Client: The surface the binder covers is a mixed patch on a Uma2 family endonuclease from Eubacteriales: one helix, several strands and the loops beside them. The binder is a nanobody, and its three CDR loops do most of the touching. Here are the two chains, each numbered sequentially.
Target: MICLPFPSIEHQRVLLNIAAEFRNYFRGKPCEVFISPLDLWLINKEKTLNFKVQRGLMLICDKAGLRESAYYGVPILIIEIISPSNQSHDRIRKYNTYMEFGVKEYWIVNPKLKTIEVYV
Starting binder: DVQLVESGGGLVQPGGSLRLSCAASGDLSSVIFMGWYRQAPGKQRELVATILSSGGTYYADSVKGRFTISRDNAKNTVYLQMNSLRPEDTAVYYCNAEALRVGELATSYWGQGTLVTVSS

Structure prediction before any mutation:
Amino acid sequence: MICLPFPSIEHQRVLLNIAAEFRNYFRGKPCEVFISPLDLWLINKEKTLNFKVQRGLMLICDKAGLRESAYYGVPILIIEIISPSNQSHDRIRKYNTYMEFGVKEYWIVNPKLKTIEVYV
Amino acid sequence: DVQLVESGGGLVQPGGSLRLSCAASGDLSSVIFMGWYRQAPGKQRELVATILSSGGTYYADSVKGRFTISRDNAKNTVYLQMNSLRPEDTAVYYCNAEALRVGELATSYWGQGTLVTVSS
């Protein structure tokens, strides 16, 4: 039996703090931050892949791909916030895929360790 | 760092046209978008147009249909074609670049500005 825990208070605080800093910085600018959950359809000339971003956020500058409940395009930045019970086990595959499609940065944030791993 | 040098400002009659240029140099690999802002005397600086690294464009409502932003990647130069100019377009126009720094928020770079005067 696999039981996923609720997001912790610390997860929520980290998410809100990052989102607020990005929201304030990009006020009046073309980029916008979106918090999870958000359905992401990465698109390049050859293929389209679906990712459900459930524990993090995305910075989106090319807003033409925004739809009612999904984004079709390539975010500038994807941030995943991890927990002890929900580690990012596929981080190399995600990194390779995100970079293939043109995502500029992928961050893995660990709230308990207060660390940010930055993949470029 | 990124250096931006504007040119092309001047005096023009209402209904006339001008083309602004912004030559960019330095570490351009981190730039996520470039654009033009303007500041009229006594007013706050406002966004005019933006061009994303992906090629997407955004315009302020006040200039849509009259202004066109474009980029020449070989010359690292962004242009603003301004048509059907009106006295209210009179302002100092600033080139802007936003760069995503590894593991940090974005950083703004600005040119020195070029004056556009539309005489009635």
């Amino acid at each position: 039996m696999i039981c996923l825990p609720f997001p912790s208070i610390e997860h929520q605080r980290v998410l809100l703090n990052i989102a607020a800093e990005f929201r304030n910085y990009f006020r009046g600018k073309p980029c916008e931050v979106f918090i999870s959950p958000l359905d992401l359809w990465l698109i390049n000339k050859e293929k389209t892949l679906n990712f459900k971003v459930q524990r993090g956020l995305m910075l989106i500058c090319d807003k033409a791909g925004l739809r009612e409940s999904a984004y079709y395009g390539v975010p500038i930045l994807i941030i995943e916030i991890i927990s002890p019970s929900n580690q990012s086990h596929d981080r190399i595959r995600k990194y390779n895929t995100y970079m293939e499609f043109g995502v500029k940065e992928y961050w893995i944030v660990n709230p308990k360790l207060k660390t940010i791993e930055v993949y470029v | 760092d990124v250096q931006l040098v504007e040119s092309g400002g001047g005096l023009v009659q209402p209904g006339g046209s001008l083309r602004l240029s912004c030559a960019a140099s330095g570490d351009l690999s981190s730039v996520i978008f470039m654009g033009w802002y303007r500041q009229a005397p006594g007013k706050q600086r406002e966004l005019v147009a933006t061009i994303l690294s992906s090629g997407g464009t955004y315009y302020a409502d006040s200039v849509k249909g009259r202004f066109t932003i474009s980029r020449d990647n070989a010359k690292n130069t962004v242009y603003l074609q301004m048509n059907s100019l009106r006295p209210e377009d009179t302002a100092v126009y600033y080139c802007n670049a936003e760069a995503l720094r590894v593991g940090e928020l974005a950083t703004s770079y600005w040119g020195q500005g070029t004056l556009v005067t539309v005489s009635s």

Consultant: On the target, the helix offers I18, E21, F22, Y25 and F26. The strands add I76, L77, E105, W107 and I116, and the loops K29, P30, C31, C61, D62 and K104. So the patch is largely greasy and aromatic, with charges set among it. Every structure and every effect on binding discussed here is calculated, not measured. The parent is always the best design so far.

Client: The first candidate pairs L52V in CDR2 with L100K in CDR3. What do the old residues do?

Consultant: In the parent, L52 packs against target C61 and D62, and L100 against target E105. The candidate comes out behind in the prediction, so the parent stays. The model gives no dependable placement for either new side chain. Lysine could in principle meet E105's opposite charge, but that evidently doesn't make up for what the pair loses, perhaps greasy contact.

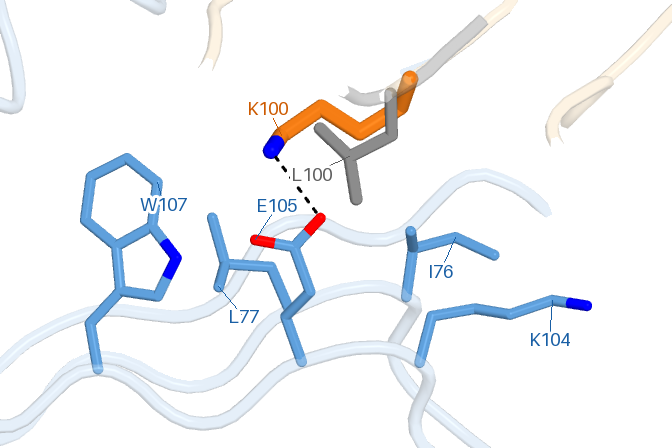
Close-up of L100K, old side chain gray and new one orange, with target residues I76, L77, K104, E105 and W107 in blue. Here and below, any dashes link polar atoms that lie close in one sampled model; the discussion ignores those that don't recur across predictions.

Client: Next come S29N in CDR1, S54I in CDR2 and L100W in CDR3, together.

Consultant: The backbone of S29 hydrogen-bonds to target K104, S54 only grazes target D62, and L100 lies on E105. In the prediction this candidate, too, comes out behind, and the parent is kept. None of the three new residues is placed reliably. Tryptophan is greasy but much larger than leucine, so bulk may be a problem; the trio can't be separated.

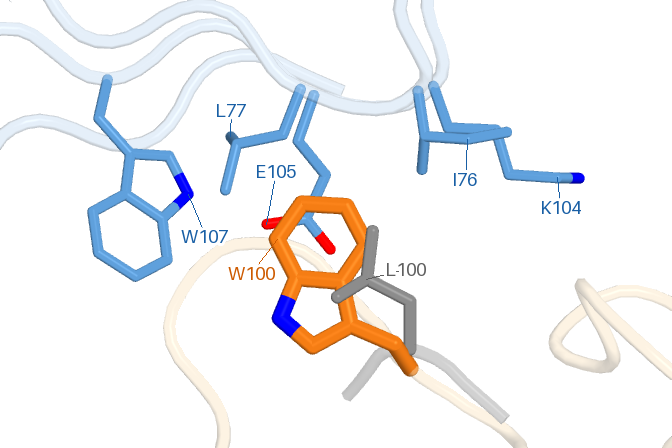
Close-up of L100W, laid onto the parent's pose, with target residues I76, L77, K104, E105 and W107.

Client: What about I32Y in CDR1, on its own?

Consultant: I32 nestles against target F26, I76 and the K104 side chain. With tyrosine there, the candidate comes out behind in the prediction, and I32 remains. Since this is a single replacement, the loss belongs to it. The new contacts can't be read with confidence; a likely reason is that tyrosine is bigger and more polar than the isoleucine it replaces.

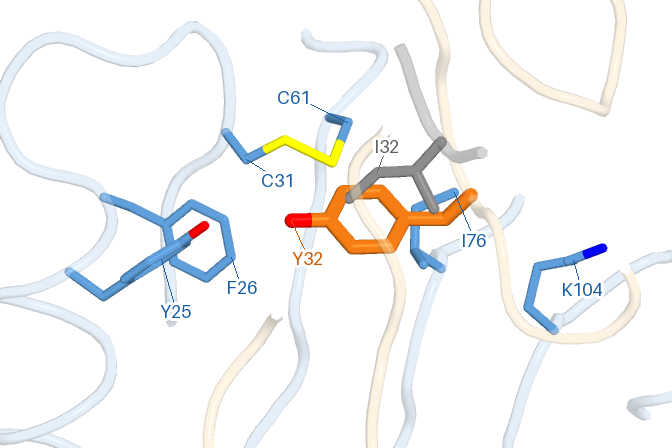
Close-up of I32Y, with target residues Y25, F26, C31, C61, I76 and K104.

Client: Then F33L in CDR1, with L52M and S54D in CDR2?

Consultant: F33 covers target K29, P30 and C31; L52 sits on C61 and D62; S54 is at the edge, near D62. Behind the parent again, says the prediction, so nothing carries forward. The new contacts are uncertain. One plausible cost is S54D, which brings a negative charge towards D62, also negative, though F33L gives up an aromatic ring as well.

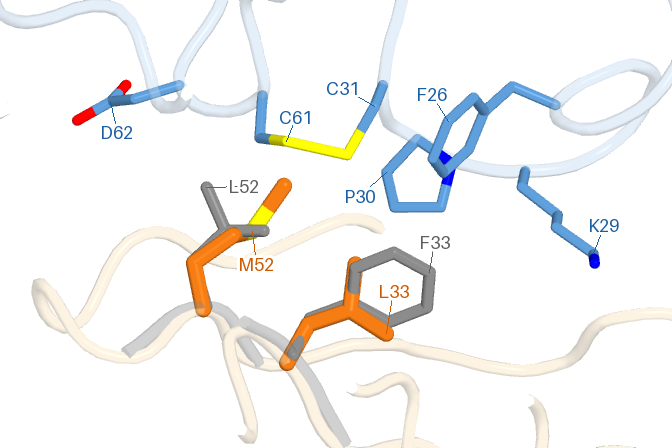
Close-up of F33L and L52M, laid onto the parent's pose, with target residues F26, K29, P30, C31, C61 and D62.

Client: The next candidate has T50Y in CDR2, plus A106L and S108F in CDR3.

Consultant: T50 rests on target P30. A106 packs against Y25 and F26, and its backbone hydrogen-bonds to Y25. S108 bonds to Y25 through both backbone and side chain. The candidate comes out behind in the prediction, and the parent stands. No new contact is trustworthy. All three replacements add bulk, and phenylalanine can't supply serine's side-chain hydrogen bond; either could contribute.

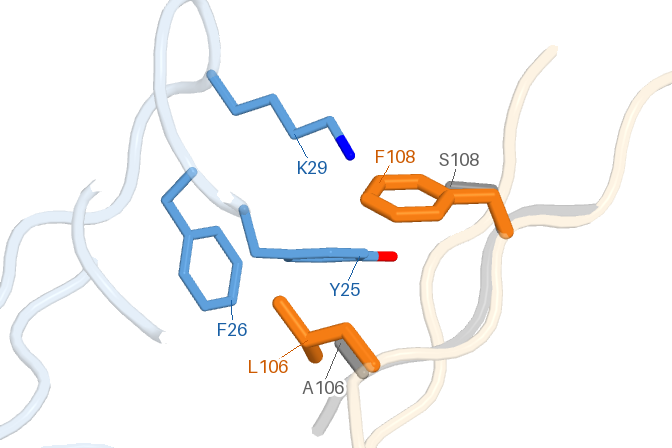
Close-up of A106L and S108F, laid onto the parent's pose, with target residues Y25, F26 and K29.

Client: And G103D, A106V and T107P, all in CDR3?

Consultant: G103's backbone hydrogen-bonds to target E105, A106 has the Y25 and F26 contacts just described, and T107 lightly brushes Y25. Here as well the prediction puts the candidate behind, leaving the parent unchanged. The new residues have no clear placement. Aspartate near E105 sets like charges close together, which may hurt, but proline's stiffness or valine's extra size could matter too.

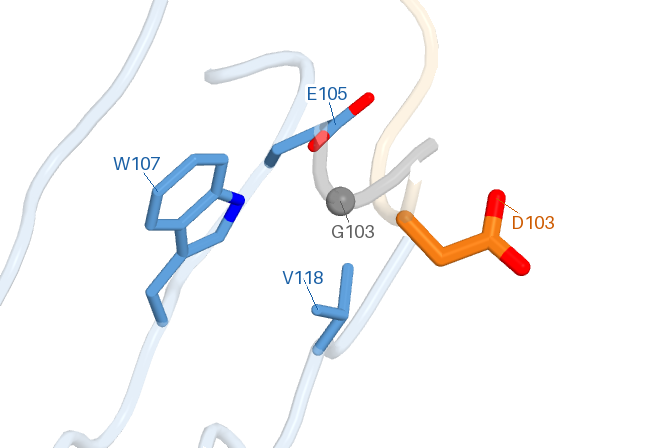
Close-up of G103D, laid onto the parent's pose, with target residues E105, W107 and V118.

Client: E98L in CDR3 is another single replacement. What is at stake?

Consultant: E98 forms a salt bridge with target K29 and a hydrogen bond with target Y25. The leucine candidate comes out behind in the prediction, so E98 stays. Its own contacts are unresolved, but the inference is simple: leucine has no charge for K29 and can't hydrogen-bond through its side chain.

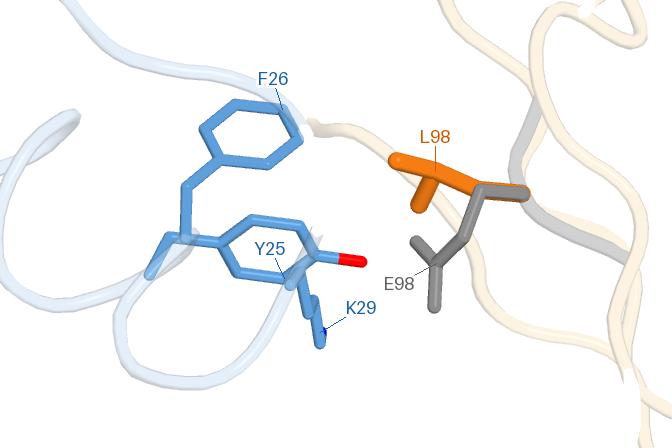
Close-up of E98L, laid onto the parent's pose, with target residues Y25, F26 and K29.

Client: Now S30R in CDR1 with L105F in CDR3.

Consultant: S30 has no steady contact with the target, while L105 packs on helix residues E21 and F22. This candidate comes out far ahead in the prediction and becomes the parent, carrying both replacements. R30 now makes a salt bridge with target E105, and F105 reaches I18 and W107 as well as E21 and F22. Elsewhere, L100 gains L77, F33 gains F26 and V102 gains I116, while A106 loses its backbone hydrogen bond to Y25. Opposite charge and a broad aromatic ring both seem to suit the site, but their shares can't be divided.

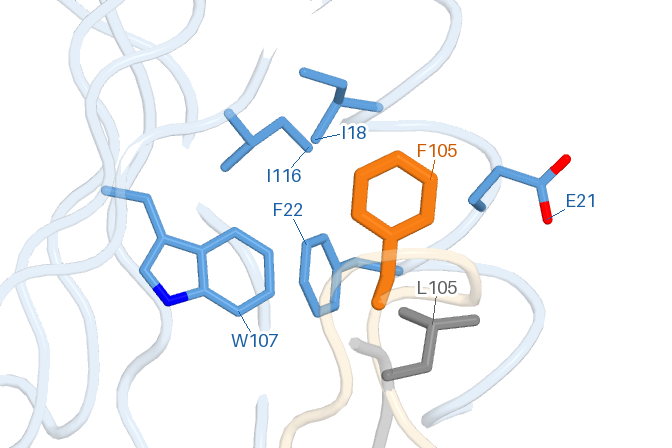
Close-up of L105F, with target residues I18, E21, F22, W107 and I116.

Client: From that parent, R30W and L100W together?

Consultant: R30 holds the salt bridge to target E105, and L100 now packs on L77, E105 and W107. The candidate comes out far behind in the prediction, and both old residues are retained. The tryptophans have no reliable pose. R30W removes the positive charge that pairs with E105, a probable part of the loss, with the bulk at 100 another candidate cause.

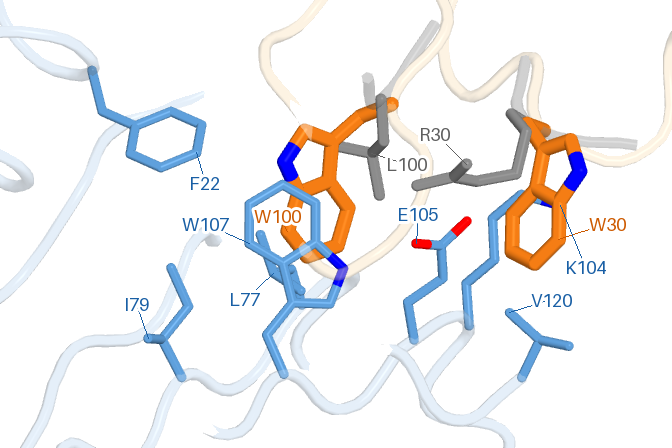
Close-up of R30W and L100W, laid onto the parent's pose, with target residues F22, L77, I79, K104, E105, W107 and V120.

Client: V31I in CDR1, with L100P and A106S in CDR3?

Consultant: V31 only skims target K104, L100 covers L77, E105 and W107, and A106 lies against Y25 and F26. Far behind is where the prediction places this one, so the parent holds. The new contacts are not defined well enough to use. Proline is smaller and stiffer than leucine, which could cost both packing and loop shape, though the other two changes aren't ruled out.

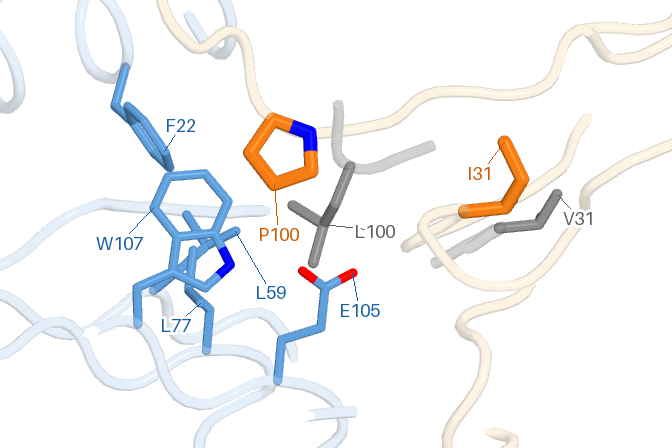
Close-up of V31I and L100P, with target residues F22, L59, L77, E105 and W107.

Client: F33Y, alone, in CDR1?

Consultant: F33 packs on target F26, P30 and C31. The tyrosine candidate comes out ahead in the prediction, and Y33 joins the parent. Y33 keeps P30 and C31 but lets go of F26, so the contacts don't explain the gain. What can be said is that the aromatic ring is kept and a hydroxyl is added.

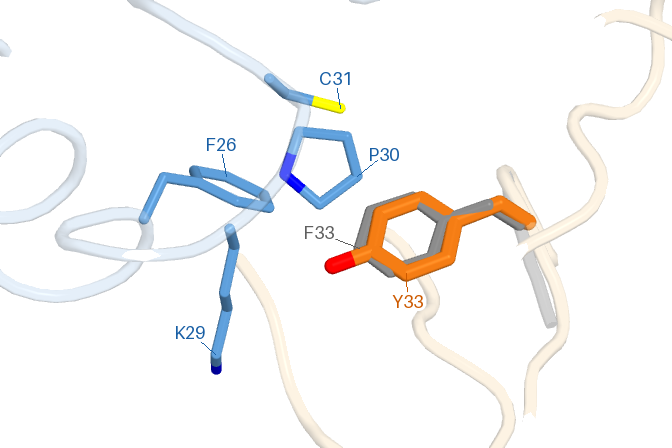
Close-up of F33Y, with target residues F26, K29, P30 and C31.

Client: Next, L52I and S54T in CDR2, with G103A in CDR3.

Consultant: L52 packs on target C61 and D62; in this parent, neither S54 nor G103 has a steady contact. The candidate comes out ahead in the prediction, and all three replacements carry forward. I52 keeps the same two neighbours, T54 comes faintly near V74, I76 and G102, and A103 still touches nothing steadily. The contacts barely change, so the source of the gain stays open.

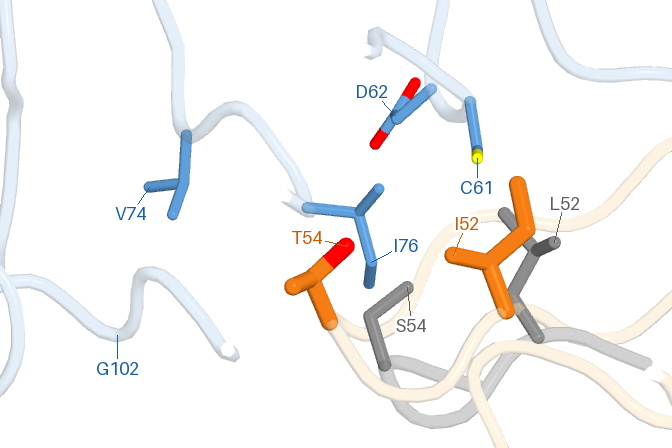
Close-up of L52I and S54T, with target residues C61, D62, V74, I76 and G102.

Client: T54F with F105H?

Consultant: T54 has only those faint contacts, whereas F105 packs on target I18, E21, F22 and W107. In the prediction the candidate comes out far behind, and the parent is untouched. Neither new side chain is placed with confidence. Histidine is more polar than phenylalanine, a poorer match for so greasy a neighbourhood, but T54F may share the blame.

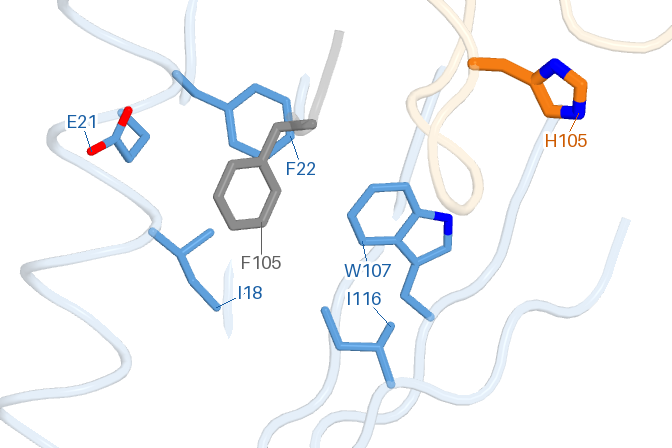
Close-up of F105H, laid onto the parent's pose, with target residues I18, E21, F22, W107 and I116.

Client: I32V and Y33R, side by side in CDR1?

Consultant: I32 packs on target F26 and I76, and Y33 on P30 and C31. The prediction has this pair coming out far behind, so both revert. Their contacts can't be pinned down. Arginine loses the aromatic ring and brings positive charge towards a region that includes target K29, while valine fills less space than isoleucine.

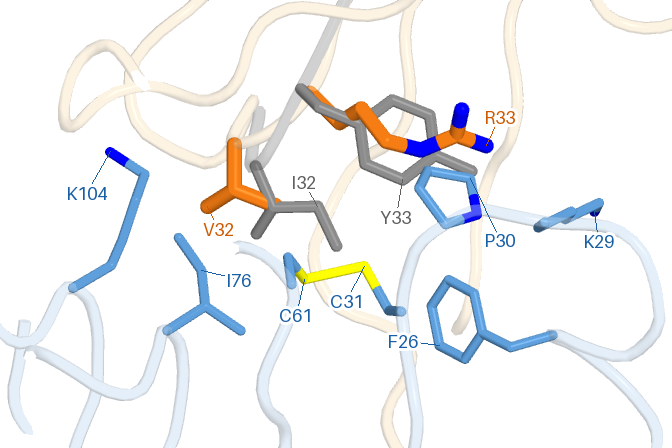
Close-up of I32V and Y33R, laid onto the parent's pose, with target residues F26, K29, P30, C31, C61, I76 and K104.

Client: And I32L, Y33A and L100P as a trio?

Consultant: The old residues are I32 on target F26 and I76, Y33 on P30 and C31, and L100 on L77, E105 and W107. Once more the candidate comes out far behind in the prediction, and the parent remains. No firm new contacts emerge. Alanine and proline both give up side-chain bulk, a likely loss of packing, but no single change can be blamed.

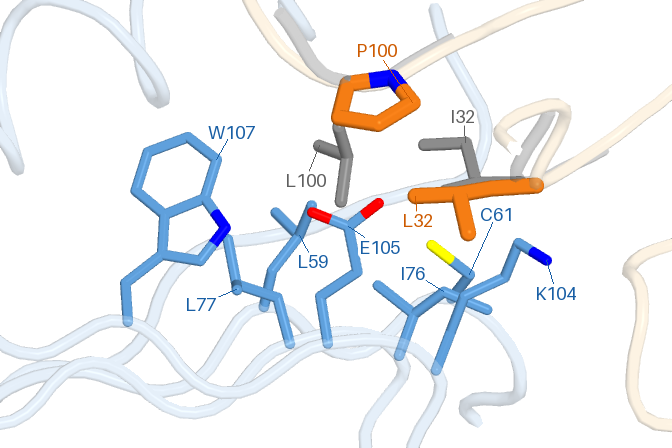
Close-up of I32L and L100P, laid onto the parent's pose, with target residues L59, C61, I76, L77, K104, E105 and W107.

Client: R101S in CDR3 removes a charge. Does that matter?

Consultant: R101 just grazes target W107. The candidate comes out level with the parent in the prediction, so R101 is kept. S101 has the same faint touch, and I32 picks up K104. With so little contact before or after, the side chain probably carries little weight.

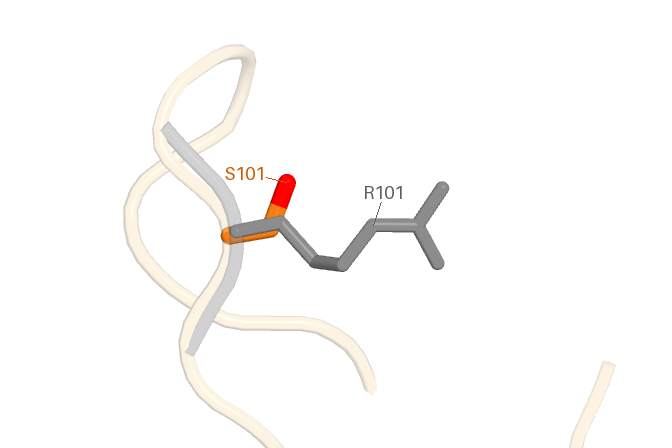
Close-up of R101S, with no target residue close enough to be drawn.

Client: I52L, which puts the original leucine back in CDR2?

Consultant: I52 packs on target C61 and D62. Level again, by the prediction, and I52 stays. L52 meets the same two residues, so the two similar-sized greasy side chains look interchangeable. That also suggests L52I wasn't the main source of the earlier gain it shared with S54T and G103A.

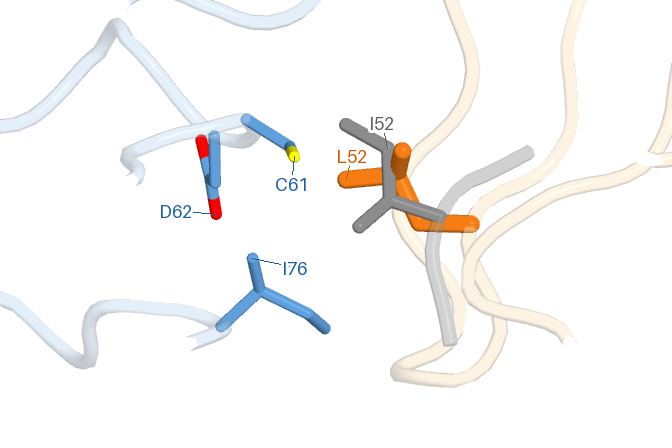
Close-up of I52L, with target residues C61, D62 and I76.

Client: Which design is best overall, then?

Consultant: The parent carrying S30R, F33Y, L52I, S54T, G103A and L105F, which comes out far ahead of the starting design in the prediction.
Final binder: DVQLVESGGGLVQPGGSLRLSCAASGDLSRVIYMGWYRQAPGKQRELVATIISTGGTYYADSVKGRFTISRDNAKNTVYLQMNSLRPEDTAVYYCNAEALRVAEFATSYWGQGTLVTVSS

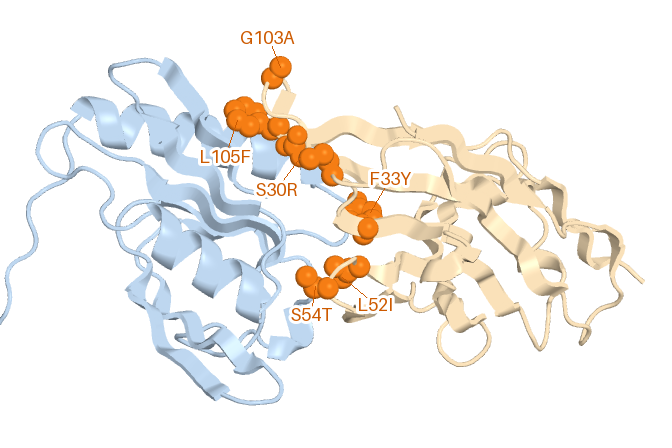
The whole final complex, target pale blue and binder pale orange, with the side chains that differ from the start as orange spheres.

Client: So what does this target want from a binder?

Consultant: The predictions favor matching each charge and filling the greasy ground between. The clearest single-replacement lessons are at three positions: keep E98 for target K29 and Y25, keep isoleucine rather than tyrosine at 32, and prefer tyrosine to phenylalanine at 33.

Other lessons rest on combined changes, so hold them more loosely. Position 30 favors arginine, facing target E105. Position 105 favors phenylalanine, against I18, F22 and W107. Position 100 favors leucine: lysine, tryptophan and proline all come out behind, though always in company. Position 106 seems to want small alanine beside Y25 and F26, and S108 is worth keeping for its bonds to Y25. Position 52 accepts leucine or isoleucine, and 101 looks free to vary.

What to avoid, on this evidence, is swapping out the charged partners of K29 and E105, adding bulk where the fit is already close, and trimming the greasy side chains that cover the strands.